Sequence changes in a minibinder against ribonuclease P protein component 2

The target was ribonuclease P protein component 2 from Methanocorpusculaceae.

Target sequence: MRPLPPTLRMNRRYILIEVMTDAQAPSQKELYQACASAVRDLFGDTGAAEIRPAVVWSDETYAVVRCSRGTEKKLTAALACVIKAGNLPANTVRFRTVKTSGTIRGAKAGIPCRDSPEGKSI

Starting binder sequence: ENEFFREYVQELAEVVRELFPDPEDVEIFQQAVEFFATRPGGSEDDEELMEALARLFRYFLRKKLRN

In silico complex, binder last:
């Protein structure tokens, strides 16, 4: 008998978040550090290794955060715990999850009134 | 009145509903938040109130998700 197909190999998921702040938007690196810290605070090193969060794109208002497939809910929970990023005080930044997708382009489609989803980000 | 606090409470409640199908879980969370919001000595500034809410939410999640 043939084993289950390996079509579900390593899959990633992408969560579009809105970065809610009255201050200047954090950099992509600062957003990653906030996200990674929140994941480690909530789930420890084991959870961080499972989730593998990364910020793959951001602009002044939005960011796309990558995670391992099946960890979307855990990442959403960790993102909801963030109340600061960068050198801004606590209560000055929050993340609101907007959309989850299997592709970066699909996640970016959740941004209101975007002319093109084709921008690439490092 | 802290508009950020109320908005954050609403966001967290929606996250609880999405993560946990048992409606009792969101009710327990909302009751805990109501208790914090109505405590005597409410001279907490907005920053302390938001930090306390984030700590409460993180505690709630750790109990539910780390099983």
């Amino acid at each position: 008998m043939r084993p289950l197909p390996p079509t579900l190999r390593m899959n990633r998921r992408y969560i579009l978040i809105e970065v809610m702040t009255d201050a200047q938007a954090p950099s992509q690196k600062e957003l990653y550090q906030a996200c990674a810290s929140a994941v480690r605070d909530l789930f420890g090193d084991t959870g961080a290794a499972e989730i593998r969060p990364a910020v793959v794109w951001s602009d002044e208002t939005y960011a796309v955060v990558r995670c391992s497939r099946g960890t979307e809910k855990k990442l959403t929970a960790a993102l909801a715990c963030v109340i600061k990023a960068g050198n801004l005080p606590a209560n000055t930044v929050r993340f609101r999850t907007v959309k989850t997708s299997g592709t970066i382009r699909g996640a970016k489609a959740g941004i209101p009134c975007r002319d093109s989803p084709e921008g690439k980000s490092i | 009145e802290n508009e950020f606090f109320r908005e954050y409470v609403q966001e967290l409640a929606e996250v609880v509903r999405e993560l946990f199908p048992d409606p009792e879980d969101v009710e327990i969370f909302q009751q805990a938040v109501e208790f914090f919001a109505t405590r005597p000595g409410g001279s907490e500034d907005d920053e302390e109130l938001m930090e306390a809410l984030a700590r409460l939410f993180r505690y709630f999640l750790r109990k539910k998700l780390r099983n």

All structures and effects on binding described here came from computed models of the complex, and none was measured.

Round 1. The starting binder received E11Q, L12D and D46S. In its first helix, Glu11 had formed salt bridges with target Arg94 and Arg96, and Leu12 had rested against target Ala80. In its third, Asp46 had made a backbone hydrogen bond to target Asn91. The variant scored below the start, which remained the working design. It could not be placed reliably on the target. One plausible cause was the cost of burying a charged aspartate against Ala80, though the changes were not separated.

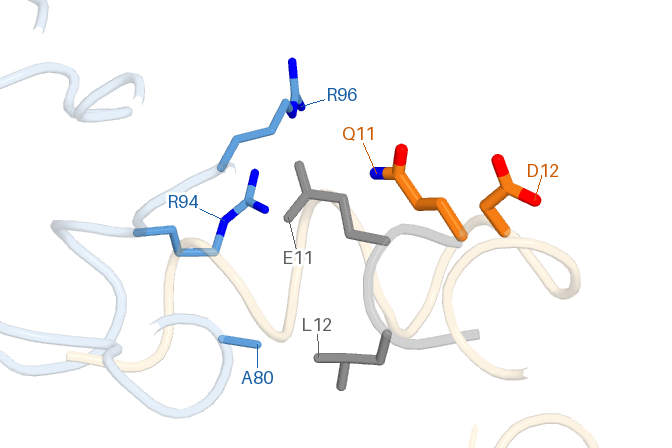
E11Q and L12D overlaid on the earlier pose near target Ala80, Arg94 and Arg96, with old side chains gray, new ones orange and target residues blue. These views use one predicted model apiece and draw its polar contacts as dashes; the discussion ignores those that don't recur across predictions.

Round 2. F57V changed a third-helix phenylalanine that had covered target Ala80 and Cys81. Predicted affinity fell, and Phe57 was retained. The model gave no dependable binding position. Small target side chains leave room for a broad ring, and valine probably could not fill that space.

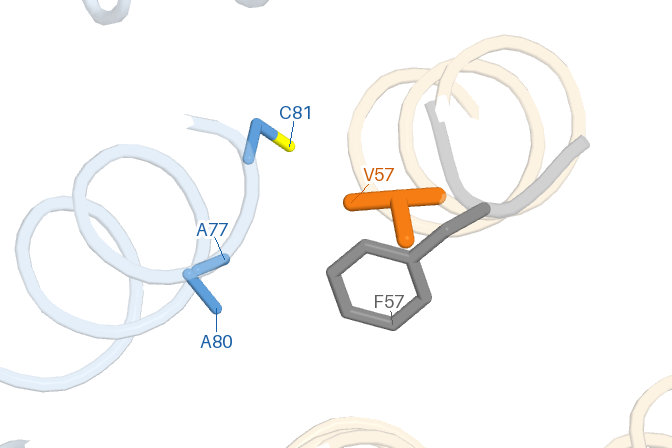
F57V superimposed on the earlier pose, with target Ala77, Ala80 and Cys81.

Round 3. L61V altered the next turn of the third helix, where Leu61 had touched target Leu42 and Ala77. The change was predicted to strengthen binding and entered the working design. Val61 kept those partners and added target Phe43. Elsewhere, binder Phe57 reached target Ala77, while binder Asp46 lost its hydrogen bond to target Asn91. The shorter side chain may have let the helix settle more closely against this nonpolar patch.

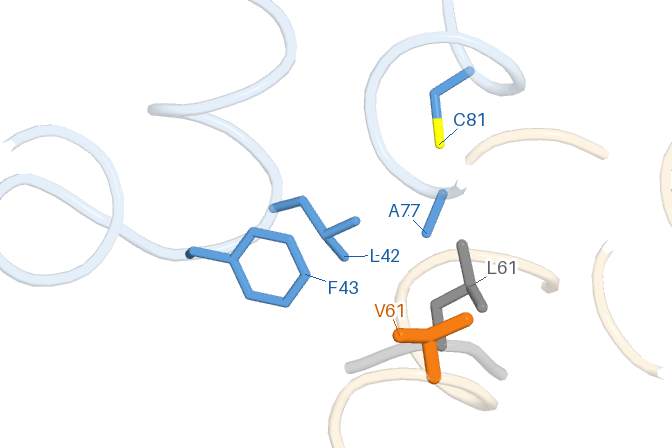
L61V beside target Leu42, Phe43, Ala77 and Cys81.

Round 4. V15A, E51Q and R62Q were made together. Val15, in the first helix, had contacted target Thr76 and Ala80. In the third, Glu51 had leaned on target Ile83, and Arg62 had hydrogen-bonded to the backbone of target Asp41 and Leu42 while lying against Leu42. Predicted affinity decreased sharply, and the changes were dropped. No trustworthy complex emerged. Less nonpolar cover at position 15, lost charge at 51 or shorter reach at 62 could each have contributed.

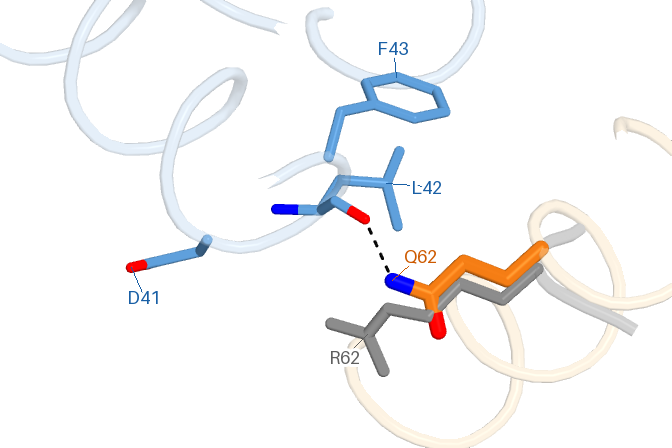
R62Q with target Asp41, Leu42 and Phe43.

Round 5. F4R and L65M changed opposite ends of the binder chain. Phe4, in the first helix, had only grazed target Asn91 and Arg94, and Leu65, in the third, had touched target Phe43. The pair scored far above the working design and was carried forward. Arg4 formed a salt bridge with target Asp22, and Met65 contacted target Lys73 and Lys74 as well as Phe43. Binder Leu19 gained a backbone hydrogen bond to target Lys73 and contact with target Thr76, which binder Val15 no longer touched. Flexible methionine plausibly suited the nonpolar stems of the lysines, but its contribution could not be separated from that of Arg4.

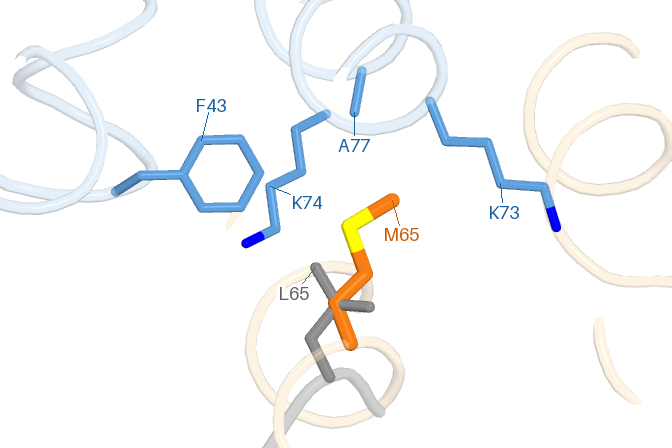
L65M among target Phe43, Lys73, Lys74 and Ala77.

Round 6. T38R was paired with M65E. Thr38, in the second helix, had made no lasting contact with the target, whereas Met65 had lain against target Phe43, Lys73 and Lys74. The combination was predicted to be severely damaging and was set aside. Its position on the target was uncertain. Although lysines might attract a glutamate, a carboxylate was probably a poor replacement for methionine against Phe43. An effect of Arg38 could not be excluded.

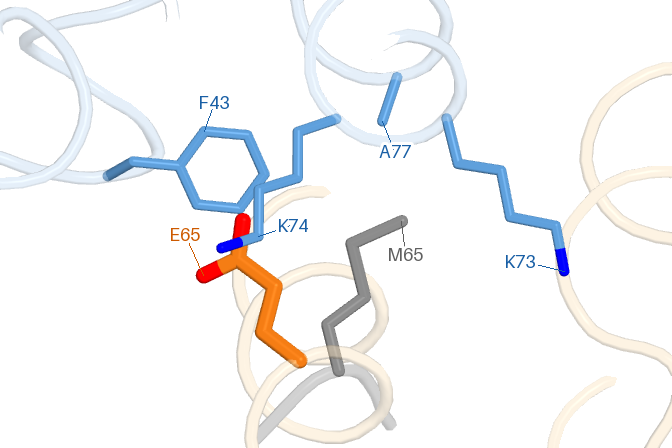
M65E laid over the earlier pose, with target Phe43, Lys73, Lys74 and Ala77.

Round 7. The changes were R4Y, E18M and F57K. Arg4 had formed the salt bridge with target Asp22, first-helix Glu18 had brushed target Thr97, and Phe57 had covered target Ala77, Ala80 and Cys81. Predicted affinity fell steeply, leaving the working design as it was. New contacts could not be assigned with confidence. A lysine charge on that nonpolar surface was a likely liability, although the other changes may have added to the loss.

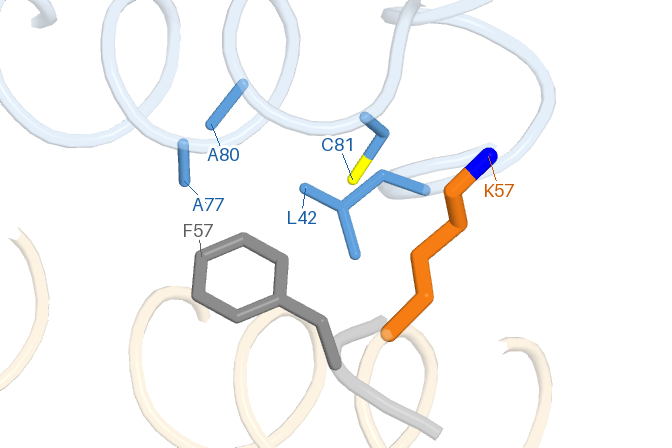
F57K overlaid on the earlier pose near target Leu42, Ala77, Ala80 and Cys81.

Round 8. E51I replaced the third-helix glutamate that had leaned on target Ile83. This variant scored far below the working design, so Glu51 stayed. Ile51 still touched Ile83, and the contacts did not explain the result. The negative charge may have mattered near target Lys84, though no salt bridge between them had been seen.

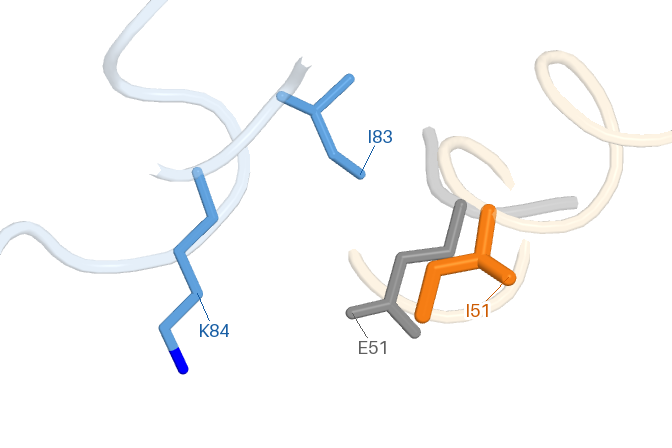
E51I next to target Ile83 and Lys84.

Round 9. V15T, Q30R and E51K were combined. Val15 had touched target Ala80, second-helix Gln30 had lacked a consistent target partner, and Glu51 had contacted target Ile83. Together they were predicted to weaken binding greatly, and none was kept. The model did not settle on a reliable arrangement. Threonine may have brought an unsatisfied hydroxyl into a nonpolar contact, and reversing the charge at position 51 may also have been costly.

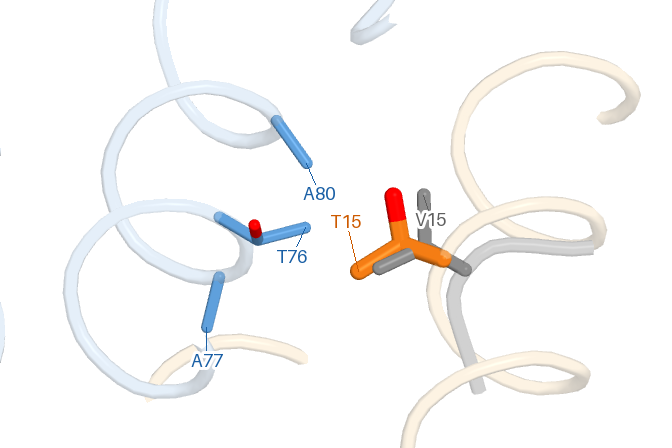
V15T superimposed on the earlier pose, with target Thr76, Ala77 and Ala80.

Round 10. F57N and R58L changed neighbors in the third helix. Phe57 had covered target Ala77, Ala80 and Cys81, and Arg58 had stretched along target Asp41, Leu42 and Cys81. There was a large decrease in predicted affinity, and both changes were discarded. With no credible placement to inspect, the cause could only be inferred. Asparagine, like valine and lysine before it, lacked the broad nonpolar face of phenylalanine, and leucine lacked the reach and charge of arginine.

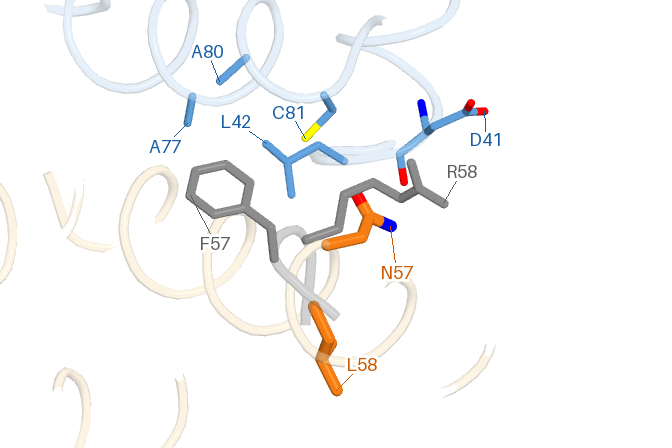
F57N and R58L laid over the earlier pose near target Asp41, Leu42, Ala77, Ala80 and Cys81.

Round 11. This round introduced L19Q, R58K and R62E. First-helix Leu19 had contacted target Lys73, Thr76 and Ala77, with a backbone hydrogen bond to Lys73. Arg58 had touched target Asp41, Leu42 and Cys81, and Arg62 had rested on target Leu42 and hydrogen-bonded to its backbone. The set was predicted to be very damaging and was not adopted. Its binding geometry remained unresolved. A glutamate side chain cannot donate hydrogen bonds to backbone carbonyls as arginine can, which offered one explanation. Added polarity at position 19 offered another.

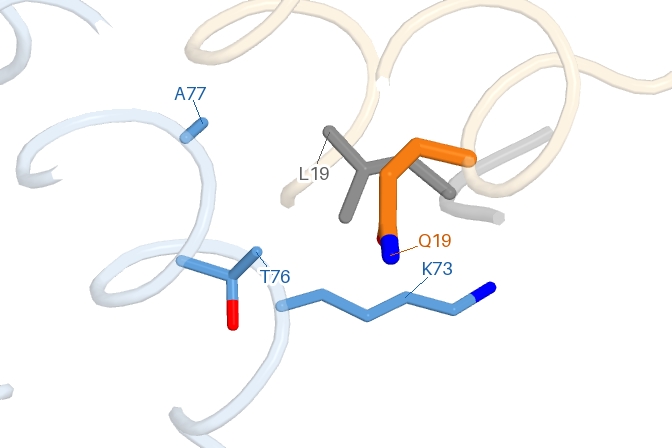
L19Q overlaid on the earlier pose beside target Lys73, Thr76 and Ala77.

Round 12. E11Q was tried alone. In the working design, Glu11 had lain against target Arg94 and formed a salt bridge with it. The change was predicted to be tolerated, scoring about the same, and Glu11 was kept. Gln11 hydrogen-bonded to target Arg94 and to the backbone of target Phe95, which apparently made up for the salt bridge. This suggested that the loss in round 1 owed more to L12D or D46S, although the binder had since changed.

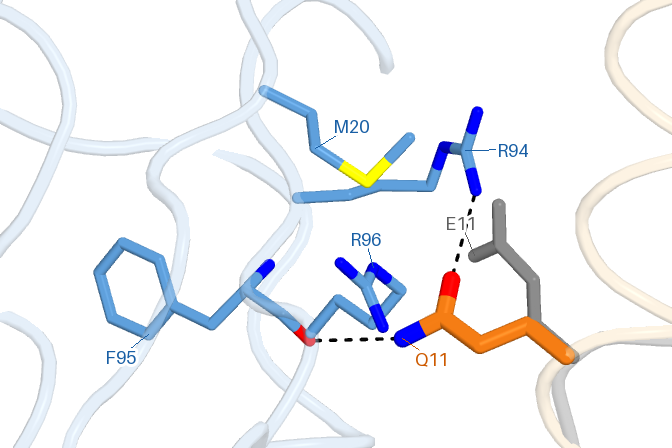
E11Q with target Met20, Arg94, Phe95 and Arg96.

Round 13. R4Q, A54V and Y59A were made together. Arg4 had paired with target Asp22. In the third helix, Ala54 had scarcely reached target Cys81, and Tyr59 had made no persistent target contact. Predicted affinity increased, and the variant became the working design. Val54 sat against target Cys81 and Ile83, Gln4 only skimmed target Asn91 and Arg94, and Ala59 had no regular partner. Binder Arg58 gained a salt bridge with target Asp41 and left target Cys81, while binder Glu51 lost contact with target Ile83. Valine may have filled a gap left by alanine, though no variant isolated it. The salt bridge to Asp22 appeared dispensable in this combination.

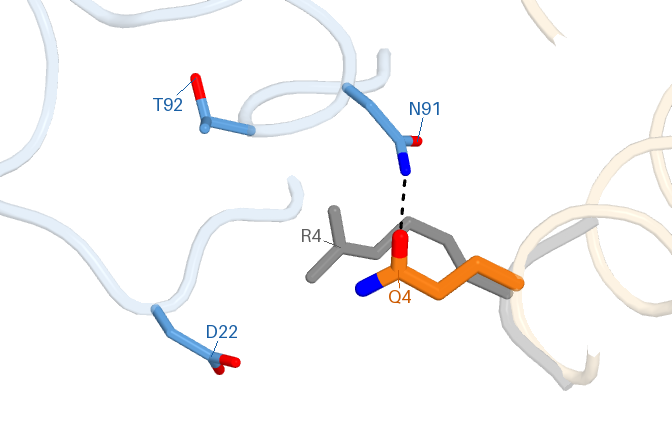
R4Q near target Asp22, Asn91 and Thr92.

Round 14. The changes were N2S, V16A and E47A. Neither Asn2, in a loop, nor Val16, in the first helix, had consistently touched the target, while third-helix Glu47 had rested on target Ala90. The variant scored below the working design and was dropped. Ser2 and Ala16 likewise found no stable partners, Ala47 made only glancing contact with target Asn91, and binder Arg58 lost its packing against target Asp41. The cost may have come from uncovering Ala90, or from poorer support within the binder after Val16 was shortened.

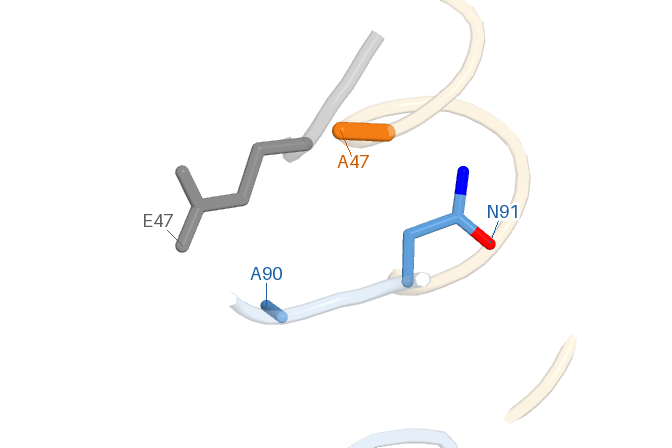
E47A beside target Ala90 and Asn91.

Round 15. Q4Y, Y8R and E47V were combined. Gln4 had skimmed target Asn91 and Arg94, and Glu47 had touched target Ala90. First-helix Tyr8 had lain against target Ile83 and Arg94 and hydrogen-bonded to the backbone of target Ala80. Predicted affinity fell by a wide margin, so the working design stood. Arg8 bonded to the backbone of target Ala80 and Val82 and still touched Arg94, but both it and binder Val54 lacked contact with Ile83. Tyr4 grazed target Asn91, and Val47 kept the Ala90 contact. Extra hydrogen bonding seemingly did not compensate for lost packing around Ile83, though Y8R was not tested alone.

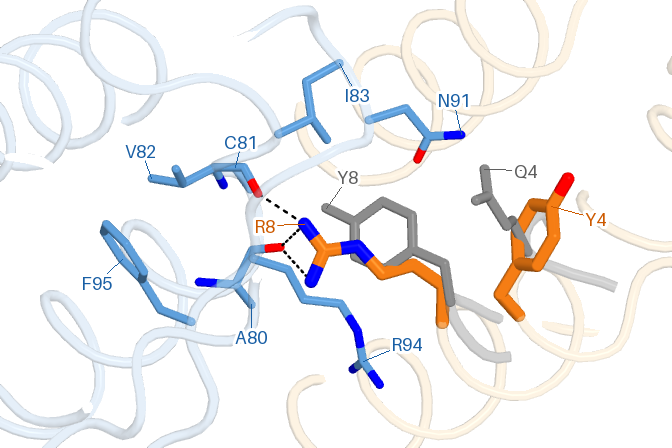
Y8R and Q4Y with target Ala80, Cys81, Val82, Ile83, Asn91, Arg94 and Phe95.

Round 16. R58W, R62V and M65V changed successive turns of the third helix. Arg58 had contacted target Asp41 and Leu42, forming a salt bridge with Asp41. Arg62 had hydrogen-bonded to the backbone of both and touched Leu42, and Met65 had lain against target Phe43, Lys73 and Lys74. The changes were predicted to weaken binding severely and were not kept. No convincing complex was obtained. Losing the polar interactions of the arginines and the reach of methionine probably loosened this end of the interface.

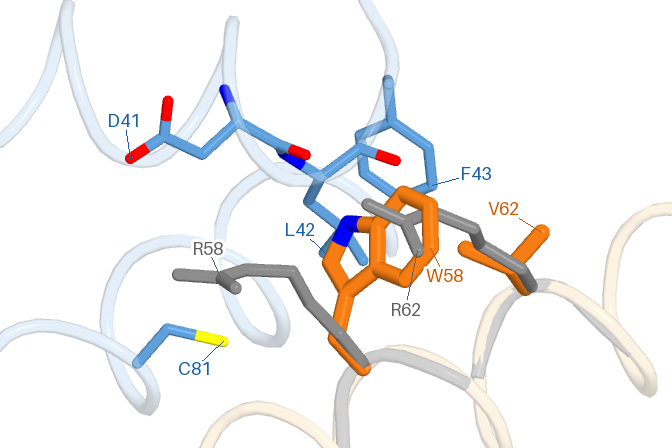
R58W and R62V superimposed on the earlier pose near target Asp41, Leu42, Phe43 and Cys81.

The best design overall came from round 13 and differed from the start by F4Q, A54V, Y59A, L61V and L65M. It scored far above the starting binder, and its interface was predicted with confidence.

Final binder sequence: ENEQFREYVQELAEVVRELFPDPEDVEIFQQAVEFFATRPGGSEDDEELMEALVRLFRAFVRKKMRN

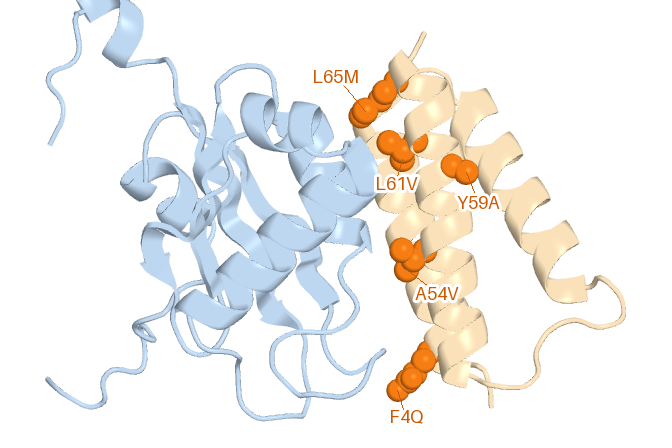
The whole final complex, with the target pale blue, the binder pale orange and side chains that differ from the start as orange spheres.

The predictions favored a binder whose first and third helices covered target Ala77, Ala80, Cys81 and Ile83 with nonpolar side chains. Binder Leu12, Val15, Leu19, Val54 and Phe57 supplied that cover, along with Tyr8, which combined ring packing with a hydrogen bond to the target backbone. The preferred size depended on the site: single changes favored phenylalanine over valine at binder position 57, but valine over leucine at 61, beside target Leu42 and Phe43. A long, flexible methionine at 65 appeared to suit target Phe43, Lys73 and Lys74, although that evidence came from combined changes.

Around this core, the models favored keeping binder Arg58 opposite target Asp41, and binder Arg62 at the backbone of target Asp41 and Leu42. Binder Glu7 and Glu11 paired with target Arg94, and glutamine served about as well at 11. Every variant that replaced binder Glu51 scored far lower, for reasons the contacts left unclear. The predictions also argued against charged or polar side chains at binder positions 12, 15, 19, 57 and 65, and against replacing Tyr8, Arg58 or Arg62, though these warnings rested on rounds in which several residues changed at once.